Point mutants of a minibinder against an archaeal flavodoxin-like protein

The target was a flavodoxin-like domain-containing protein from Archaea.

Target sequence: MKVLIVYYTKYGNTEKVANLIAEGITSVDEHEVTVKNVKKIQLKKEDSYDLLLIGSPNHFGRHVGSIKKFINKLPKSQLRVNAYAVFDTYITADFEKAVKKMEEQISEVLPELTKANPGLSIKVEGTGTSKGPIVKEDLPKCQKFGIKLVQG

Starting binder sequence: MLPPPPDRSPEEKAQWRYHMRMVARIERLRAAGDTEGLEAAEREYSATMDEWDEAGTGPFLPYAN

This is the structural model for those sequences.
Amino acid sequence: MKVLIVYYTKYGNTEKVANLIAEGITSVDEHEVTVKNVKKIQLKKEDSYDLLLIGSPNHFGRHVGSIKKFINKLPKSQLRVNAYAVFDTYITADFEKAVKKMEEQISEVLPELTKANPGLSIKVEGTGTSKGPIVKEDLPKCQKFGIKLVQG
Amino acid sequence: MLPPPPDRSPEEKAQWRYHMRMVARIERLRAAGDTEGLEAAEREYSATMDEWDEAGTGPFLPYAN
């Protein structure tokens, strides 16, 4: 399976989730995984993938603008994908909110694109300026999500 | 209430204070059941955070990204 993971991260937590998902995927058989920061991806240079994963932190229950713009560009791009799934990071009351917003946006702009799995929502510690680590209980969920995406 | 970190620039401190004011405003709107005002405030602040992220000047946020 050929997988593309696109994410935005400000403090590294959503990037870590993306990389742990990729580790889960590559732990099962020979799969090809490309992980890209949304600010660095060039859609004109992308071709086709079996699975597209999109990750964003929560900003007041919303995914970030760079991810919104990326999703809006997909229908006009040459990128072809068979299925998608999404993931978010949150700190308190925003469990799955950016996941749901991304799924809503994708269904509006690509109504025929199959959702491969329910989205992944990962809790992170939130304190002052510290990059809270991913909550210990949620770490195994990242790799398990990757495994499930390619076994199913 | 989380104070701004002491080692941040005046711009970052101002961004933190704006963040705290918007969190409080959103909490008040939610408690009042003002769904239209709540949606407008969330849209406004989310757009502001996007501006910060695009400019690369975005503040520390105490919450995950």

Nothing was measured experimentally, and all structures and effects on binding are computed predictions.

For the binder carrying E54Q, predicted association with the target was disfavored relative to the starting design. The mutation replaced a carboxylate in helix 2 with a neutral amide. Neither sequence could be placed reliably on the target, so contacts could not explain the difference. The starting design remained the baseline.

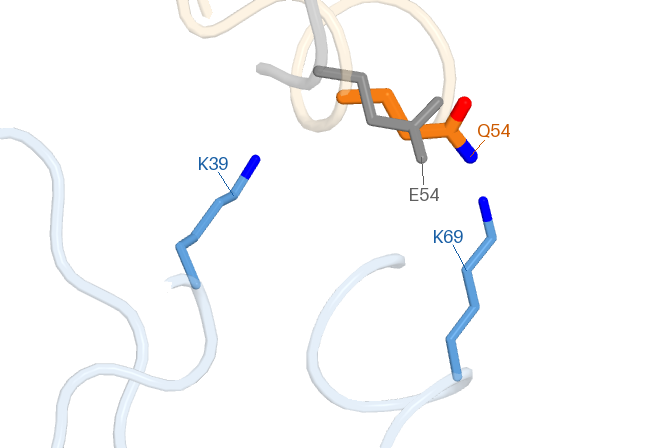
E54Q with target Lys39 and Lys69, showing the old side chain in gray, the new one in orange and target residues in blue. Here and below, any dashes link polar atoms that lie close in one sampled model; the text goes by what most predictions agree on, which may be fewer bonds.

The prediction for G58L was much stronger binding. The binder now adopted a well-defined pose, in which loop residue Leu58 packed against target Lys10 and hydrogen-bonded to it through the binder backbone. Leucine probably supplied a nonpolar surface for the lysine's methylene groups while restricting a loop that glycine had left flexible. This mutant became the baseline.

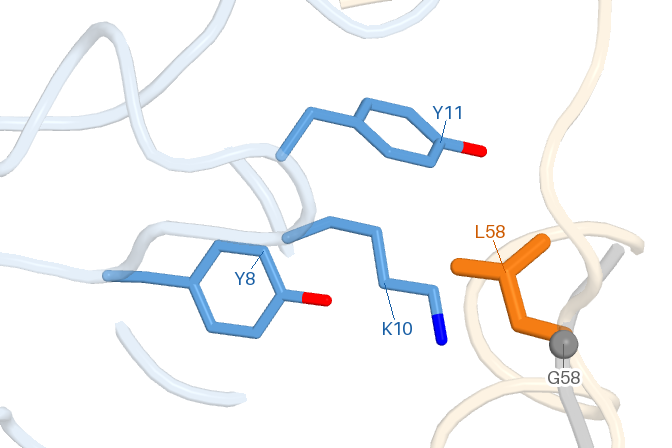
G58L with target Tyr8, Lys10 and Tyr11.

Against the target, Y63D made for a far worse predicted binder. Tyr63, in the binder's C-terminal loop, had rested against target Thr127, and with aspartate no reliable pose remained. A short, charged side chain was presumably a poor substitute for the ring's packing surface.

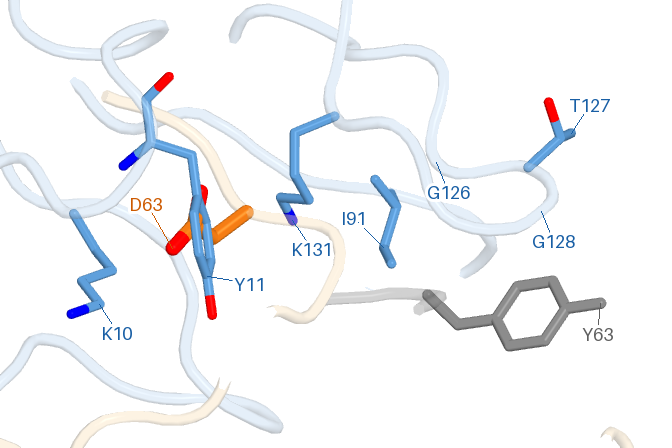
Y63D overlaid on the baseline pose, with target Ile91, Gly126, Thr127 and Gly128.

With E39Y, modelled association was strongly disfavored relative to the baseline. Glu39 in binder helix 2 had formed a salt bridge with target Arg62, whereas the mutant had no dependable placement. The neutral phenol apparently could not replace the charge pairing.

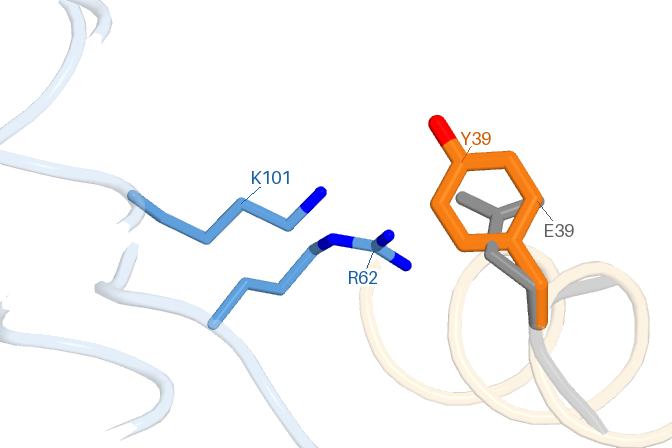
E39Y overlaid on the baseline pose, with target Arg62 and Lys101.

E54D was expected to weaken binding. Both acids formed a salt bridge from helix 2 to target Lys69, although binder Ser46 lost its hydrogen bond to the backbone of target His59. The contacts gave no clear cause, but together with E54Q the result suggested that both the charge and the reach of glutamate mattered.

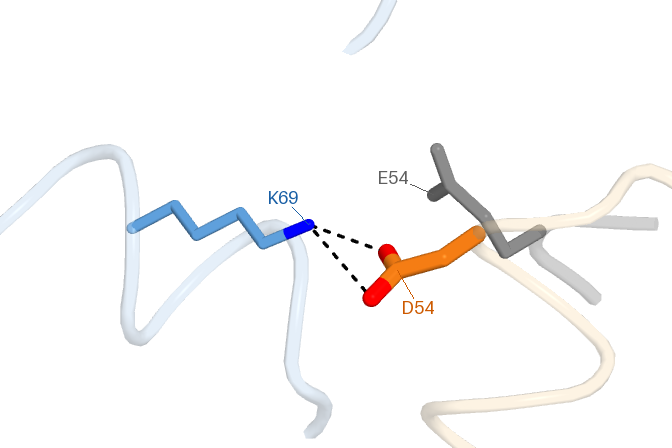
E54D with target Lys69.

E42M gave a worse binder in the predictions. Glu42 in binder helix 2 had packed against target Phe60, made a backbone hydrogen bond to target Arg62 and paired with target Lys97. Methionine retained only the packing. The lost polar interactions seemed to outweigh any relief from repulsion by nearby target Asp94.

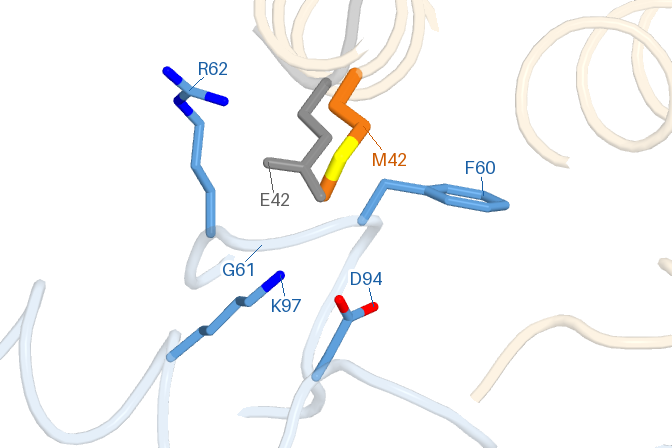
E42M with target Phe60, Arg62, Asp94 and Lys97.

For the binder carrying E39D, computed association was on par with the baseline. Aspartate preserved the salt bridge with target Arg62, while binder Phe60 lost contact with target Ser130. Charge appeared to matter more than length at position 39. The mutation was not carried forward.

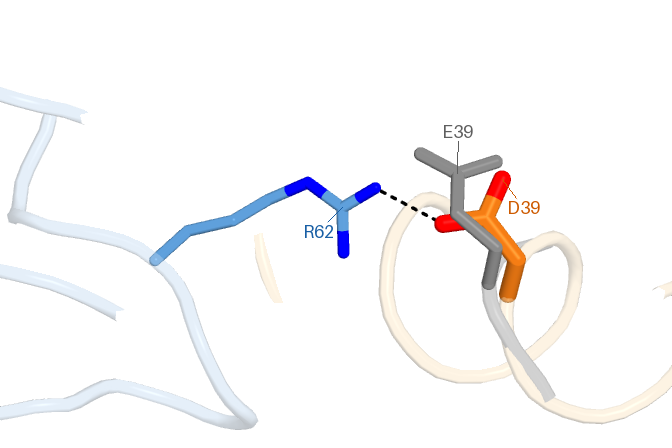
E39D with target Arg62.

D53I was predicted to weaken binding greatly. Asp53 in binder helix 2 had packed against and hydrogen-bonded to target Tyr8, and had formed a salt bridge with target Lys39. An isoleucine side chain can make neither polar interaction, which may explain why the mutant lacked a well-defined pose.

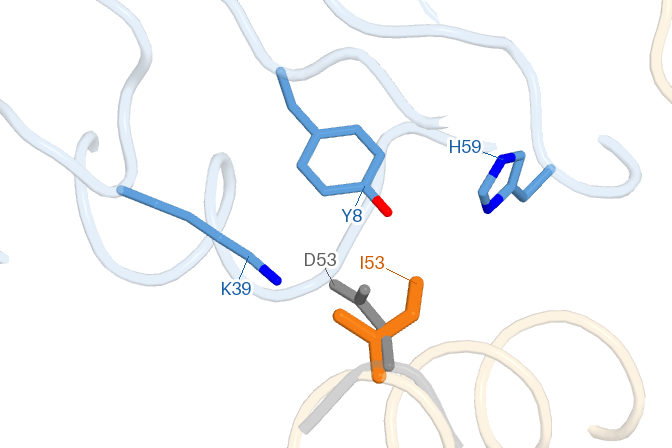
D53I overlaid on the baseline pose, with target Tyr8, Lys39 and His59.

M49D made for a worse modelled binder. Met49 in binder helix 2 had lain against target His59 and Phe60, and aspartate kept both contacts while adding a hydrogen bond to the histidine. Elsewhere, binder Ser46 switched its hydrogen bond from the target His59 backbone to target Lys68, and binder Leu58 stopped packing against target Lys10. The new bonds probably did not repay the cost of desolvating a carboxylate beside aromatic rings.

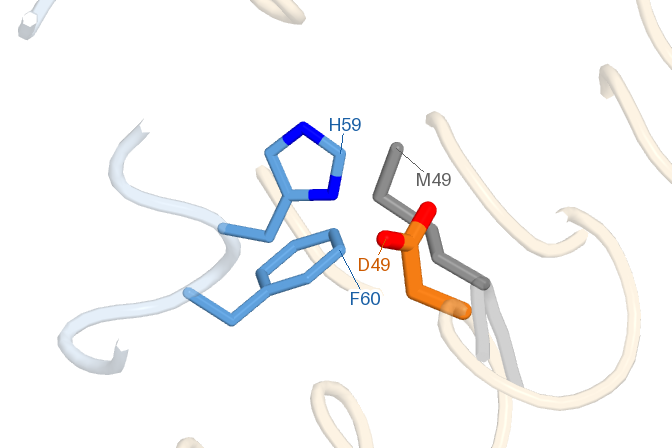
M49D with target His59 and Phe60.

Predicted association of the R43E mutant was disfavored relative to the baseline. Arg43 in binder helix 2 had packed against target Arg62 despite their like charges, whereas glutamate only grazed it and formed no salt bridge. Binder Tyr63 gained contact with target Ile91, and binder Asn65 lost a hydrogen bond to target Thr89. The long arginine's packing was apparently worth more than a nominally complementary charge.

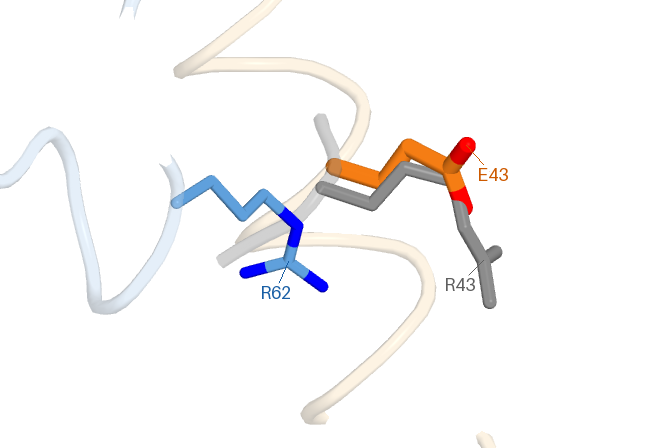
R43E with target Arg62.

The expectation for E42K was much weaker binding. No reliable pose survived this charge reversal in helix 2. Lysine might have complemented target Asp94, but it removed the acidic partner of target Lys97 and could have been repelled by both that lysine and target Arg62. As with E42M, the site appeared to prefer an acid.

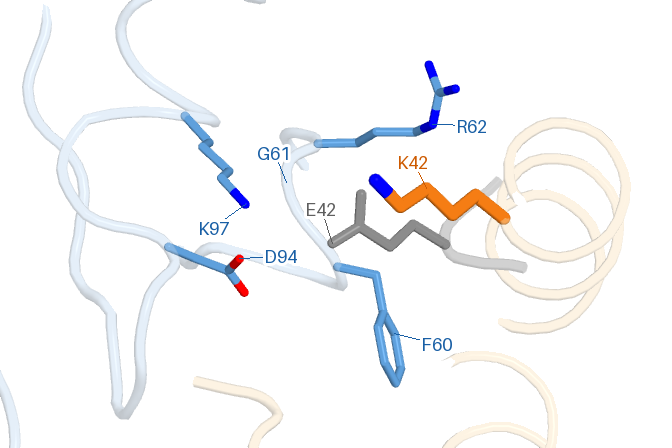
E42K with target Phe60, Arg62, Asp94 and Lys97.

E39W produced a far worse predicted binder. The indole offered no negative charge to target Arg62, and the complex could no longer be modelled with confidence. Both aromatic replacements had fared badly where aspartate was tolerated, pointing to a need for the salt bridge, although excess bulk may have contributed.

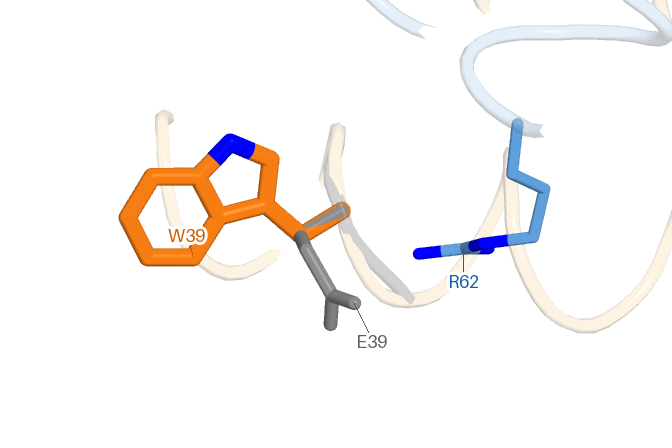
E39W overlaid on the baseline pose, with target Arg62.

For the binder carrying F60D, predicted association was strongly favored over the baseline. Binder loop residue Phe60 had contacted target Tyr11, Thr129 and Ser130, of which aspartate kept only Tyr11. Binder Leu61 gained a backbone hydrogen bond to target Lys131, and binder Tyr63 gained packing and a backbone-to-backbone hydrogen bond with target Gly128. Hydrogen bonds were lost between the binder Pro59 backbone and target Tyr11, and between binder Asn65 and the target Thr89 backbone. A small acid probably let the binder loop settle more favorably beside the target loop bearing Lys131. G58L+F60D became the baseline.

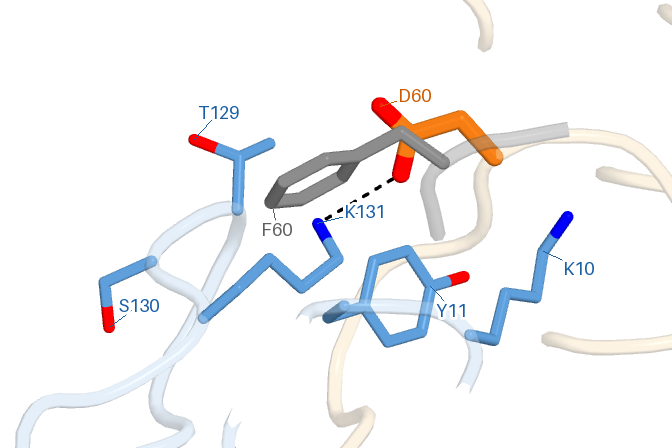
F60D with target Tyr11, Thr129, Ser130 and Lys131.

D53E was predicted to leave binding essentially unchanged. Glutamate kept the salt bridge with target Lys39 and the packing against target Tyr8. It traded the hydrogen bond to that tyrosine for bonds to target Ser66 and the target Gly65 backbone, and added packing against the lysine. Binder Ser46 again switched from target His59 to Lys68. These exchanges seemed to balance as long as the charge was preserved, and the baseline kept Asp53.

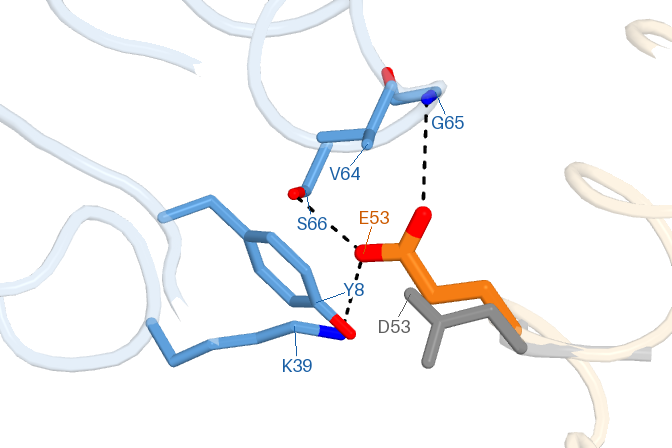
D53E with target Tyr8, Lys39, Gly65 and Ser66.

Y63F made for a binder of about the same predicted strength. Like tyrosine, phenylalanine lay against target Thr127 and Gly128 and maintained the main-chain hydrogen bond with the latter. Taken with Y63D, this suggested that the ring mattered and the hydroxyl was dispensable. The baseline retained Tyr63.

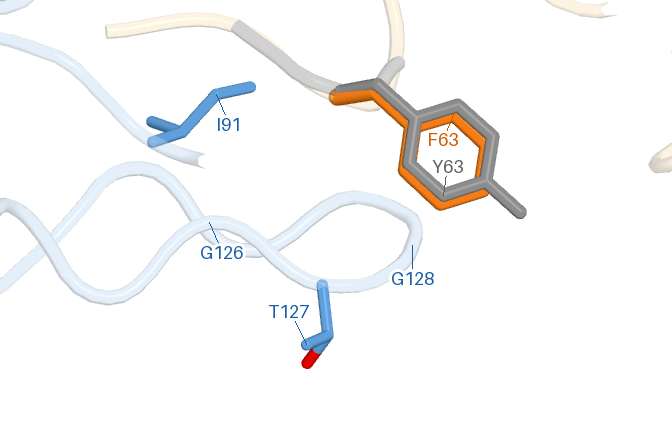
Y63F with target Ile91, Gly126, Thr127 and Gly128.

With L58S, computed association was disfavored relative to the baseline. Serine made only marginal contact with target Lys10, losing both the packing and the backbone hydrogen bond of leucine. The binder Pro59 backbone bonded to that lysine instead, and binder Ser46 lost its bond to target His59. Leucine had now outperformed both glycine and serine, consistent with a need for nonpolar bulk in this part of the loop.

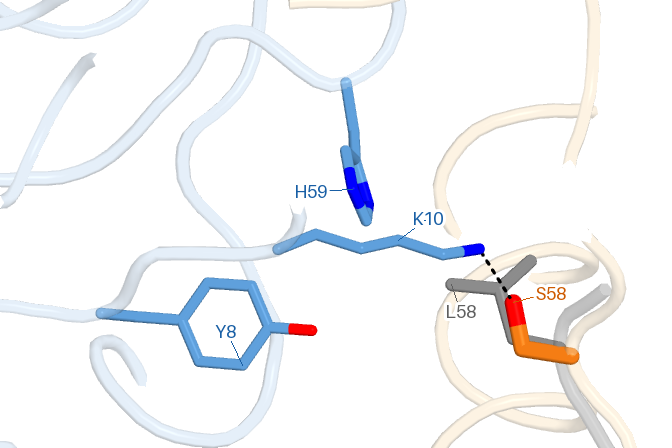
L58S with target Tyr8, Lys10 and His59.

I26T was expected to strengthen binding. Both side chains packed from binder helix 1 against target Phe60, but in the mutant binder Met22 contacted that ring in place of binder Val23. The smaller threonine may have allowed a better fit around the ring, although the contacts did not establish this. The bond from binder Ser46 to target His59 was also lost here, suggesting that it was not essential. G58L+F60D+I26T became the baseline.

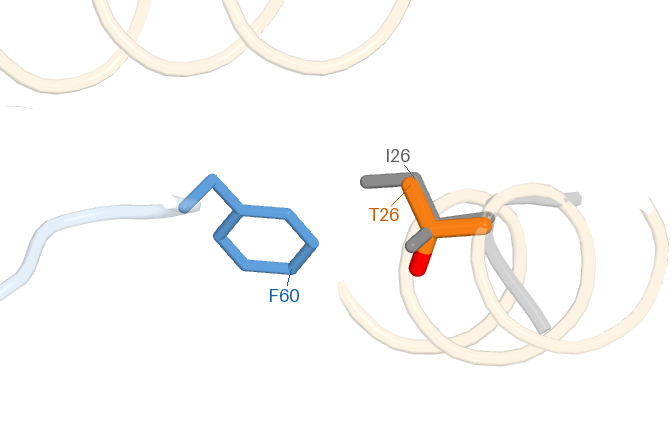
I26T with target Phe60.

D53Y yielded a far worse binder in the predictions. Aspartate had engaged target Tyr8 and Lys39, whereas the tyrosine mutant could not be positioned reliably. With glutamate tolerated and isoleucine strongly disfavored, the simplest inference was that this helix 2 position needed a carboxylate opposite the lysine.

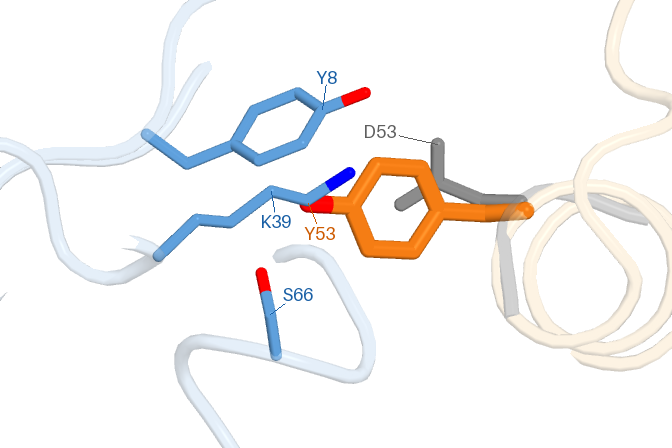
D53Y overlaid on the baseline pose, with target Tyr8, Lys39 and Ser66.

For the binder carrying N65Y, modelled association was strongly disfavored relative to the baseline. The binder's terminal Asn65 had nestled among target Pro57, Thr89, Tyr90 and Val124, with hydrogen bonds to target Asn13, Asn58 and Thr89. Tyrosine added packing against target Asn58 and Ile91 and a hydrogen bond to target Asp94, but lost the Asn13 and Thr89 interactions. Binder Leu61 also lost its backbone bond to target Tyr11, while binder Ser46 regained its bond to target His59. The larger ring probably displaced the tail from a site suited to a compact amide.

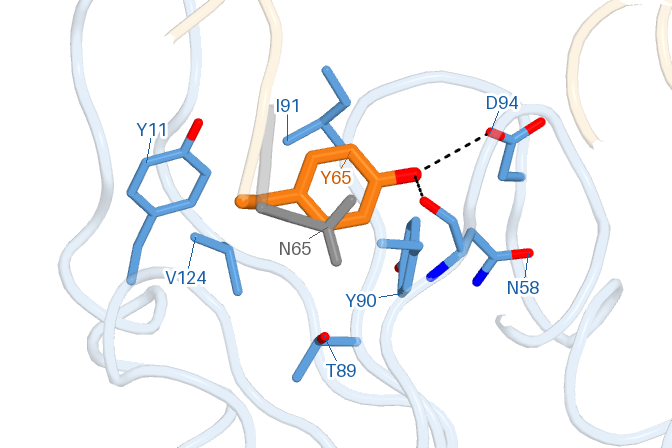
N65Y with target Asn58, Thr89, Tyr90, Ile91, Asp94 and Val124.

The best design overall was I26T+G58L+F60D, which had a confidently modelled interface and was predicted to bind far better than the starting design.

Final binder sequence: MLPPPPDRSPEEKAQWRYHMRMVARTERLRAAGDTEGLEAAEREYSATMDEWDEAGTLPDLPYAN

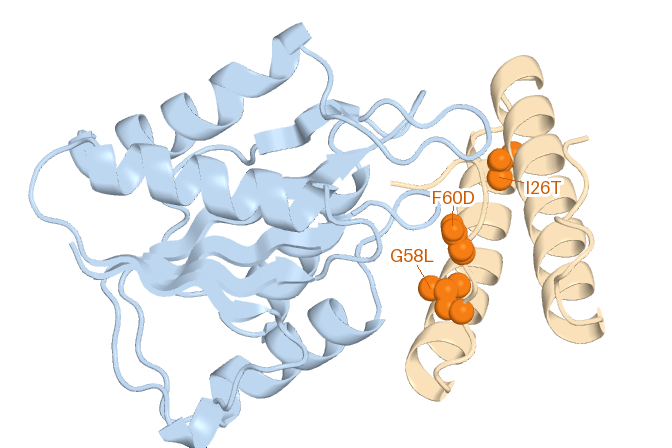
The whole final complex, with the target in pale blue, the binder in pale orange and the side chains of I26T+G58L+F60D as orange spheres.

Overall, the predictions favored a binder whose helix 2 presented acids to the target's basic residues: position 39 to Arg62 and Lys101, position 42 to Lys97, position 53 to Lys39 and position 54 to Lys69. Either acid served at 39 and 53, while glutamate was the best residue tried at 42 and 54. Binder Asp50 also paired with target Lys68 but was never varied. Packing appeared to count for more than added negative charge at binder Arg43, beside target Arg62, and at binder Met49, beside target His59 and Phe60. Helix 1 met that same phenylalanine, with threonine preferred to isoleucine at position 26.

In the binder's C-terminal loop, the predictions favored leucine at 58 against target Lys10, an aromatic ring at 63 against target Thr127 and Gly128, and a compact, hydrogen-bonding asparagine at 65. At binder position 60 they preferred aspartate, which paired with target Lys131 in the final design, to phenylalanine. They argued against neutralizing or reversing the tested acids of helix 2, placing acids at 43, 49 or 63, shrinking residue 58, or putting a bulky ring at 65.